Student: The target is large ribosomal subunit protein uL24 from Methanocorpusculum labreanum: MARISSTQPRKQRKFRYNAPIHTRGAFLHSPLASDLREKYGKRSFRVVTGDTVKVLRGEFKGIEGVVDGVDVKNTKVLVHGVYVKKANGEDVPRPLDPSKIMITKLNTKDAVRVARLEVKA

The starting antibody Fv, numbered sequentially along each chain, is: VH: QVQLVQSGAEVKKPGSSVKVSCKASGGTFSYPTISWVRQAPGQGLEYLGEVSMFSGYTNYNKKFKGRVTITADKSTSTAYMELSSLRSEDTAVYYCARLKRYTPPRYEYEDYWGQGTMVTVSS VL: DVVMTQSPLSLPVTLGQPASISCRSSQSLLDLFGDNYLNWFQQRPGQSPRRLIYKVSNRASGVPDRFSGSGSGTDFTLKISRVEAEDVGVYYCMQDSPWSKTFGQGTKLEIK

The predicted pose of the binder on its target:
């Protein structure tokens, strides 16, 4: 007998599209790689510029790159190496959904962030 | 057509600093990262680091961290590499490069290299 | 840091014969999806480096099919099935991580 796929990913996508703007900051969380989950006891964390991420799904699957920027308003992440060519020939970043990327190395230059990482979830 | 044009050759004394420029032209200001690679005479390629032209974020080869500073000036589409406390073994050609990977549907790289800048360190 | 070690460092080859260059990394380059971001570059005399191979075995645009790459994890090989005069130069493997790029020492290919 085939088991029904979890509806959780579909529900998560719908929830994010409908969320009020003031809660969108929380959607900038990305999954942590297994070694980071083990080290910090967290499954996910807010992505920041300077983190290293790996693209898990979509047309850019397999790219690993440093986060070049974070778009809080649109809940998107800019990853080095993730570009498209516009009609005028210009290469521009293709913003990615934080749920499509995994943090493989954390930027620990900010002591406040490090303190938050070390708080048990 | 994208071009990376570097500043001219330099002769430096030990202990001084050198700053090499790399100007991107022939395209739009959409270069996300400029890498720096050097090659001493008769020697292999050595990665120094890179800078995002978009954000200014840098990564350095640990061997050179503390002596190398790489910066970007977005308004002039120019990256800079400064190497301090020069030694004779820093004599090399210094290249800037845009090393770009295309992803699906194309898994090709579109690389652009500057012409190289010879830096000679002698007393 | 990831150290890339090439063998041999000098490779004299007779025209028309095969050539093989080995590259070993100090850490596995294998990622979660089974990919290795291992590149091969060629530098002809007096020229800037040119990418030959990316992701272990994929030829870059304009690279002849006599060049092939193989390997996984820590051990990688570039092969030239039939060496031609224009193949003279230095060959580098390079690992391409997001926080660093590391070249091997280079292998000088010469016609003997």
């Amino acid at each position: 007998m085939a088991r029904i796929s979890s509806t959780q990913p579909r529900k998560q996508r719908k929830f994010r599209y409908n969320a009020p703007i003031h809660t969108r900051g929380a959607f900038l969380h990305s999954p942590l790689a297994s070694d980071l989950r083990e080290k910090y006891g967290k499954r996910s964390f807010r992505v920041v510029t300077g983190d290293t991420v790996k693209v898990l799904r979509g047309e850019f699957k397999g790219i690993e790159g440093v986060v070049d920027g974070v778009d809080v308003k649109n809940t998107k992440v800019l990853v080095h190496g993730v570009y498209v060519k516009k009609a005028n020939g210009e290469d521009v970043p293709r913003p990615l959904d934080p749920s499509k990327i995994m943090i493989t190395k954390l930027n620990t230059k900010d002591a406040v962030r490090v303190a938050r990482l070390e708080v048990k979830a | 057509q994208v071009q990376l044009v570097q500043s001219g050759a330099e002769v430096k004394k030990p202990g001084s600093s050198v700053k090499v420029s790399c100007k991107a032209s022939g395209g739009t200001f959409s270069y996300p990262t400029i890498s720096w690679v050097r090659q001493a005479p008769g020697q292999g390629l050595e990665y120094l680091g890179e800078v995002s032209m978009f954000s200014g974020y840098t990564n350095y080869n640990k061997k050179f961290k503390g002596r190398v500073t790489i910066t970007a000036d977005k308004s002039t589409s120019t990256a800079y590499m400064e190497l301090s406390s020069l030694r004779s073994e820093d004599t090399a050609v210094y290249y800037c490069a845009r090393l770009k990977r295309y992803t699906p549907p194309r898994y090709e790289y579109e690389d652009y290299w500057g012409q190289g800048t010879m830096v000679t360190v002698s007393s | 840091d990831v150290v890339m070690t090439q063998s041999p460092l000098s490779l004299p080859v007779t025209l028309g014969q095969p050539a093989s260059i080995s590259c070993r990394s100090s850490q596995s380059l294998l990622d979660l999806f089974g990919d290795n971001y291992l590149n091969w570059f060629q530098q002809r005399p007096g020229q800037s480096p040119r990418r030959l191979i990316y992701k272990v075995s994929n030829r870059a645009s304009g690279v002849p099919d006599r060049f092939s790459g193989s390997g996984s994890g820590t051990d990688f090989t570039l092969k030239i099935s039939r060496v031609e005069a224009e193949d003279v130069g230095v060959y580098y493997c390079m690992q391409d991580s997001p926080w660093s790029k590391t070249f091997g020492q280079g292998t000088k290919l010469e016609i003997k």

Tutor: All structures and binding effects here are computed predictions, not measurements.

Student: What does heavy Tyr107Val do? The tyrosine, in CDR-H3, has no stable target contact.

Tutor: It is predicted to be neutral. Valine finds no partner either, although the pose shifts. The starting design remains the current lead.

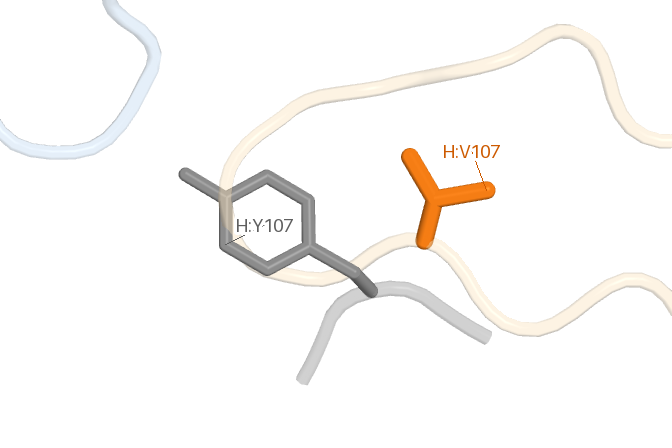
Heavy Tyr107Val, old side chain gray and new orange, with no target residue (blue in other close-ups) near enough to draw. These views use one predicted model apiece and draw its polar contacts as dashes; the text goes by what most predictions agree on, which may be fewer bonds.

Student: And light Leu32Arg? This CDR-L1 leucine grazes target Lys54 and Met102.

Tutor: That is predicted to be deleterious. No reliable pose emerges, so contacts cannot explain why.

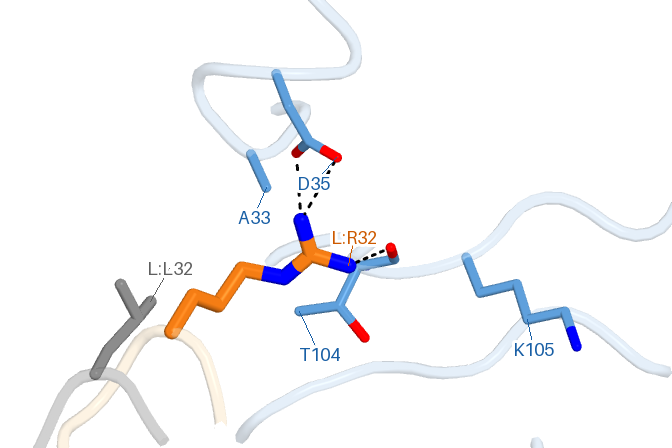
Light Leu32Arg near target Asp35, Thr104 and Lys105, with the old binder overlaid on the new pose.

Student: What about heavy Thr33Tyr with heavy Tyr57Ile? The threonine hydrogen-bonds to target His80, and the tyrosine rests on target Gly50 and Val66.

Tutor: The pair is predicted to be deleterious. The pose is uncertain, and neither edit can be blamed alone.

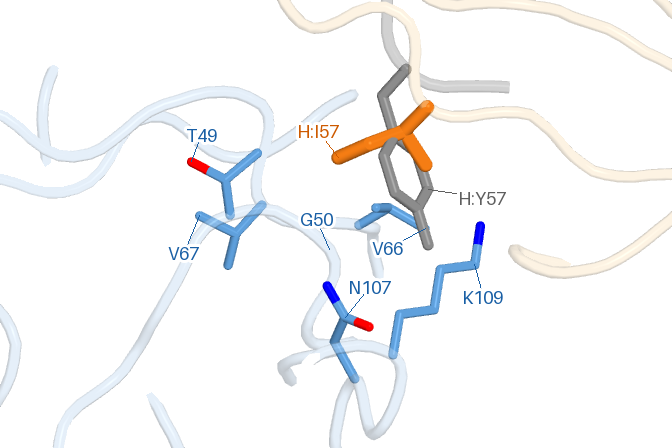
Heavy Tyr57Ile near target Thr49, Gly50 and Val66.

Student: How does heavy Glu108Gln fare, at a CDR-H3 position without lasting target contact?

Tutor: The prediction is neutral. The pose moves, but glutamine also stays unengaged, suggesting this charge matters little.

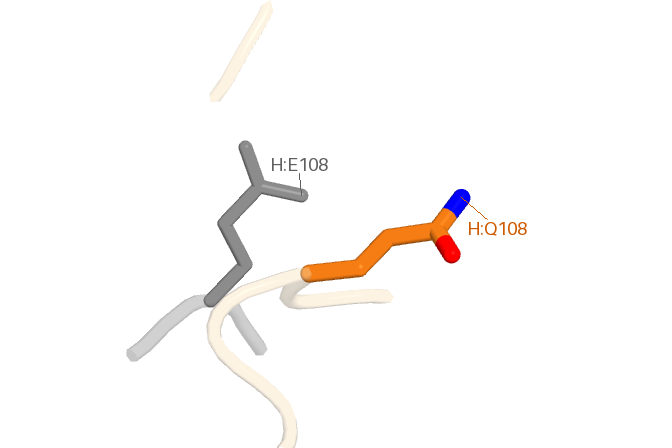
Heavy Glu108Gln, with no target residue close enough to draw.

Student: And light Trp99Asp? This CDR-L3 tryptophan lies against target Thr52 and Lys105.

Tutor: It is predicted to be slightly beneficial and becomes the current lead. Aspartate forms a salt bridge with target Lys105, which may offset the lost ring packing and a lost hydrogen bond from light Tyr37.

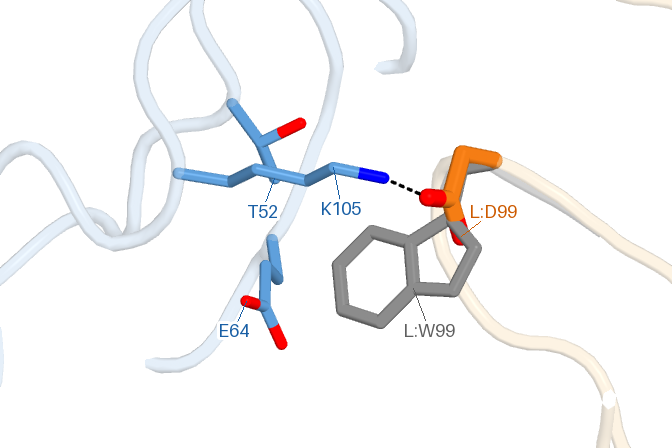
Light Trp99Asp beside target Thr52, Glu64 and Lys105.

Student: Suppose heavy Thr33Tyr, light Leu32Arg and light Asp99Trp come together. The old residues meet target His80, Lys54 and Lys105, respectively.

Tutor: This candidate is predicted to be neutral and is not kept. In a shifted pose, tyrosine hydrogen-bonds to target Asp68, arginine pairs with target Asp35, and tryptophan regains its packing. Heavy Ser52 and Ser55 lose contacts with target Asp68, so gains and losses may cancel.

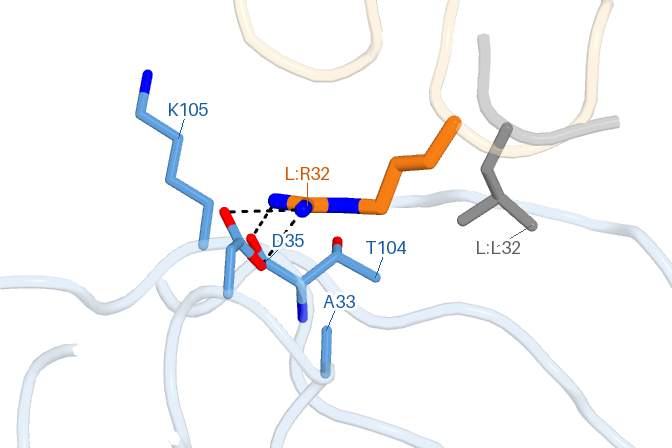
Light Leu32Arg near target Ala33, Asp35 and Thr104, with the old binder overlaid on the new pose.

Student: What of heavy Phe54Tyr with light Leu32Trp? The phenylalanine sits on target Leu78 and Pro93, the leucine on target Lys54.

Tutor: Together they are predicted to be neutral. Tyrosine keeps the same partners, while tryptophan reaches target Ala33, Ser34, Met102 and Thr104. The pose shifts and some heavy-chain hydrogen bonds go, perhaps offsetting that packing.

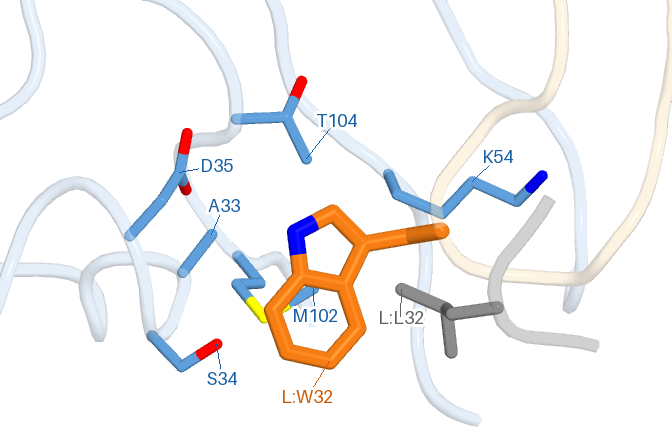
Light Leu32Trp among target Ala33, Ser34, Lys54, Met102 and Thr104.

Student: Light Phe33 nestles against target Lys54, Leu56, Lys61 and Gly62. What does Phe33Trp do?

Tutor: Its predicted effect is neutral. As the pose adjusts, the larger ring keeps target Lys54 and trades the others for Met102 and Thr104, apparently an even exchange.

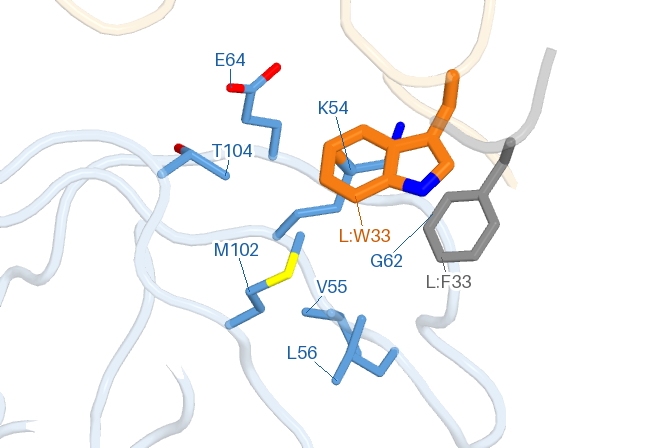
Light Phe33Trp with target Lys54, Leu56, Gly62, Met102 and Thr104.

Student: And heavy Arg101Tyr plus heavy Glu110Leu? The arginine brushes target Glu64, and the glutamate forms a salt bridge with target Lys85.

Tutor: Predicted to be neutral, they leave the current lead unchanged. In an altered pose, tyrosine hydrogen-bonds to target Asp91, while leucine has no steady partner. New contacts may compensate for lost salt bridges to target Lys85 and Asp91.

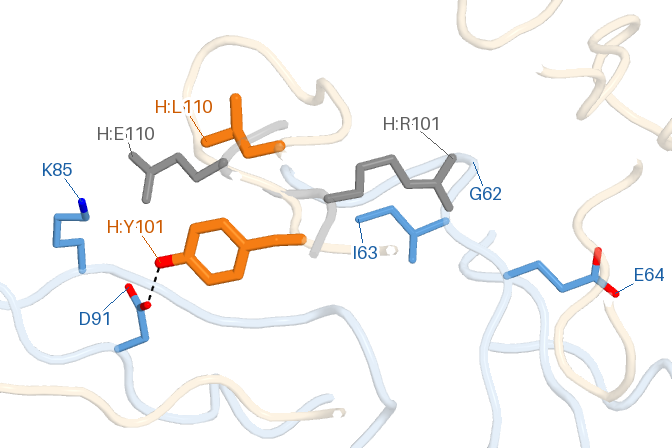
Heavy Arg101Tyr and Glu110Leu with target Glu64, Lys85 and Asp91.

Student: What about light Asp99Tyr, where aspartate pairs with target Lys105?

Tutor: That edit is predicted to be neutral. The pose shifts and the ring lies against the lysine, so packing can apparently stand in for the salt bridge.

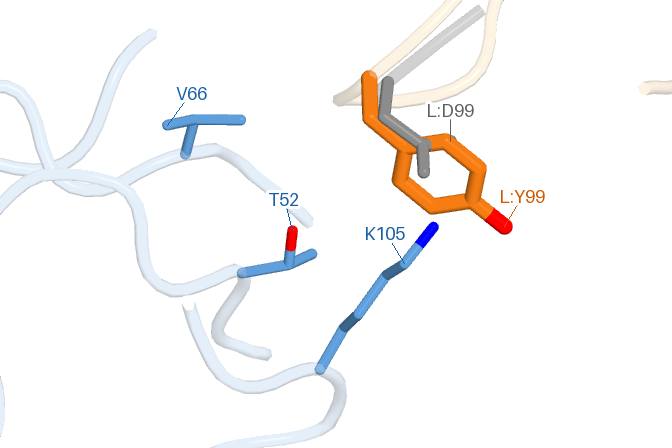
Light Asp99Tyr near target Thr52, Val66 and Lys105.

Student: How do heavy Pro32Tyr, heavy Pro104Gly and light Asp99Gln fare? The prolines touch target Tyr83 and Glu59, respectively, and the aspartate pairs with target Lys105.

Tutor: The combination is predicted to be slightly beneficial, and all three enter the current lead. Tyrosine skims target His80, glycine has no stable contact, and glutamine hydrogen-bonds to target Thr52. Heavy Tyr31 now meets target Tyr83. Removing prolines may let the loops settle differently, but no single edit can take the credit.

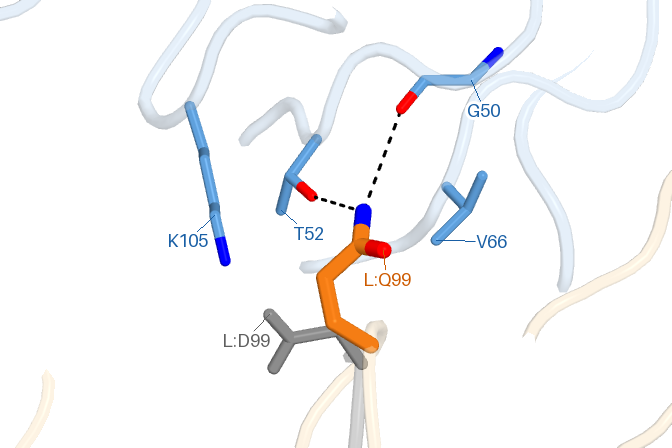
Light Asp99Gln near target Gly50, Thr52, Val66 and Lys105.

Student: And heavy Ser30Arg with light Leu32Tyr? The serine hydrogen-bonds to target Glu90, and the leucine touches target Lys54.

Tutor: This candidate is predicted to be strongly deleterious. Arginine holds no contact, while tyrosine keeps target Lys54 and adds Met102. The pose moves, losing hydrogen bonds to target Asp68 and Glu64. Arginine may be too bulky here, though the edits are not separated.

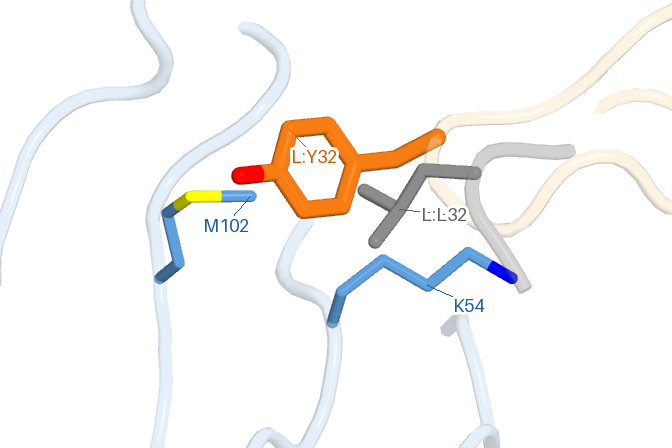
Light Leu32Tyr beside target Lys54 and Met102.

Student: What about heavy Tyr107Glu with light Gln99Leu? The tyrosine now rests on target Val84 and Lys85, and the glutamine hydrogen-bonds to target Thr52.

Tutor: The pair is predicted to be beneficial and joins the current lead. Glutamate hydrogen-bonds to target Tyr83 and lies against Lys85, despite the like charge of nearby Asp91. Leucine contacts target Lys105, plausibly along its nonpolar stem. Heavy Tyr31 and Tyr102 gain hydrogen bonds to the target backbone, so the benefit may be spread across the interface.

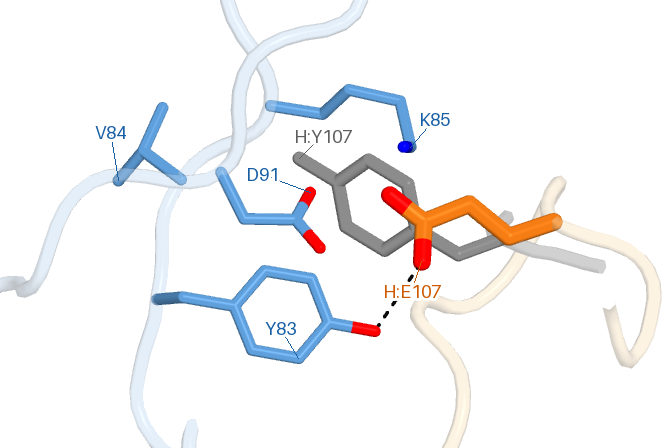
Heavy Tyr107Glu with target Tyr83, Val84, Lys85 and Asp91.

Student: Consider heavy Phe54Tyr, heavy Tyr57Ile and light Leu99Trp. On the target, the phenylalanine covers Leu78 and Pro93, the tyrosine Gly50 and Val66, and the leucine Lys105.

Tutor: The prediction is deleterious. Tyrosine trades target Pro93 for Asp68, isoleucine keeps only target Val66, and tryptophan adds target Thr52. The pose shifts and heavy Tyr31 loses hydrogen bonds. Heavy Tyr57Ile appears in two deleterious candidates, hinting that its ring matters, but it is never tested alone.

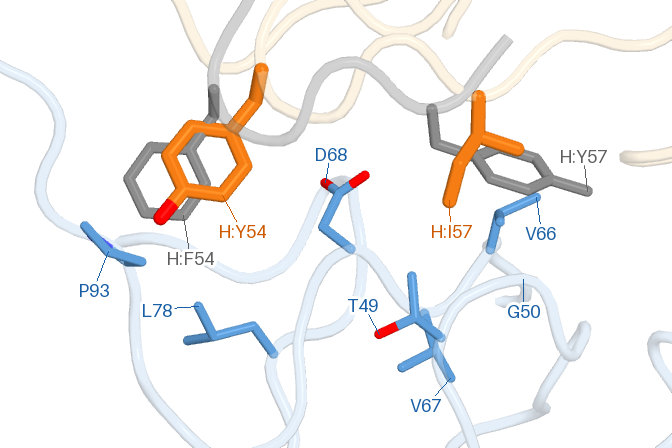
Heavy Tyr57Ile and Phe54Tyr with target Gly50, Val66, Asp68, Leu78 and Pro93.

Student: And light Asp31Glu with light Phe33Asp? The aspartate forms a salt bridge with target Lys54, and the phenylalanine contacts target Lys54, Leu56, Lys61 and Gly62.

Tutor: They are predicted to be strongly deleterious. No dependable pose is available to explain it. Replacing a broad nonpolar ring with a small charged group is a plausible cause, though either edit could contribute.

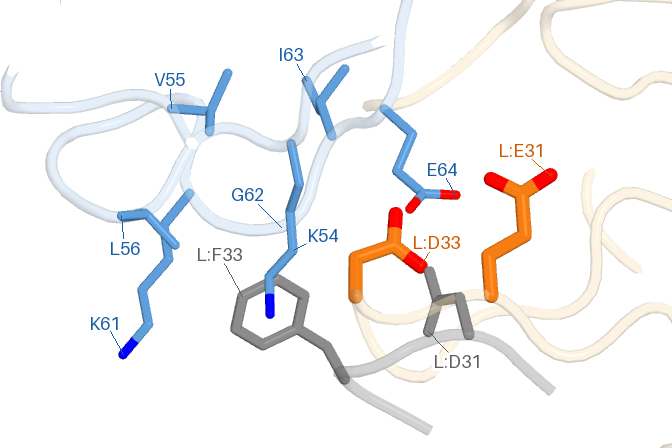
Light Phe33Asp and Asp31Glu near target Lys54, Leu56, Lys61 and Gly62.

Student: Which design is best overall?

Tutor: The one carrying heavy Pro32Tyr, Pro104Gly and Tyr107Glu, plus light Trp99Leu. It is predicted to be far better than the start, with moderate confidence in its interface: VH: QVQLVQSGAEVKKPGSSVKVSCKASGGTFSYYTISWVRQAPGQGLEYLGEVSMFSGYTNYNKKFKGRVTITADKSTSTAYMELSSLRSEDTAVYYCARLKRYTGPREEYEDYWGQGTMVTVSS VL: DVVMTQSPLSLPVTLGQPASISCRSSQSLLDLFGDNYLNWFQQRPGQSPRRLIYKVSNRASGVPDRFSGSGSGTDFTLKISRVEAEDVGVYYCMQDSPLSKTFGQGTKLEIK

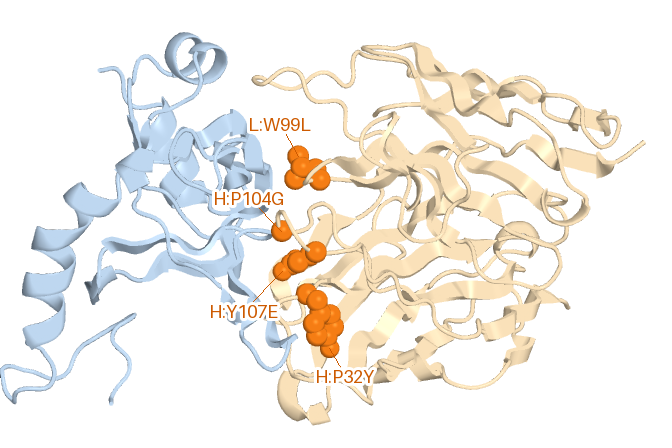
The final complex, target pale blue and binder pale orange, with side chains that differ from the start as orange spheres.

Student: So what does this target want from a binder?

Tutor: The predictions favor aromatic rings against its strands: heavy Tyr31 by target Tyr83, Asp91 and Pro93, heavy Phe54 on target Leu78 and Pro93, heavy Tyr57 on target Gly50 and Val66, and light Phe33 around target Lys54.

They also favor polar partners alongside: heavy Thr33 for target His80, heavy Ser55 for target Asp68, heavy Lys100 for target Asp91, heavy Glu107 for target Tyr83, and light Asp31 for target Lys54. Light position 99 accepts varied chemistry, with leucine against target Lys105 in the best design.

They disfavor losing the rings at heavy 57 or light 33, and arginine at heavy 30, although these warnings come from combined edits. Arginine at light 32 is disfavored alone but tolerated in one combination. Larger rings in CDR-L1 bring no predicted gain.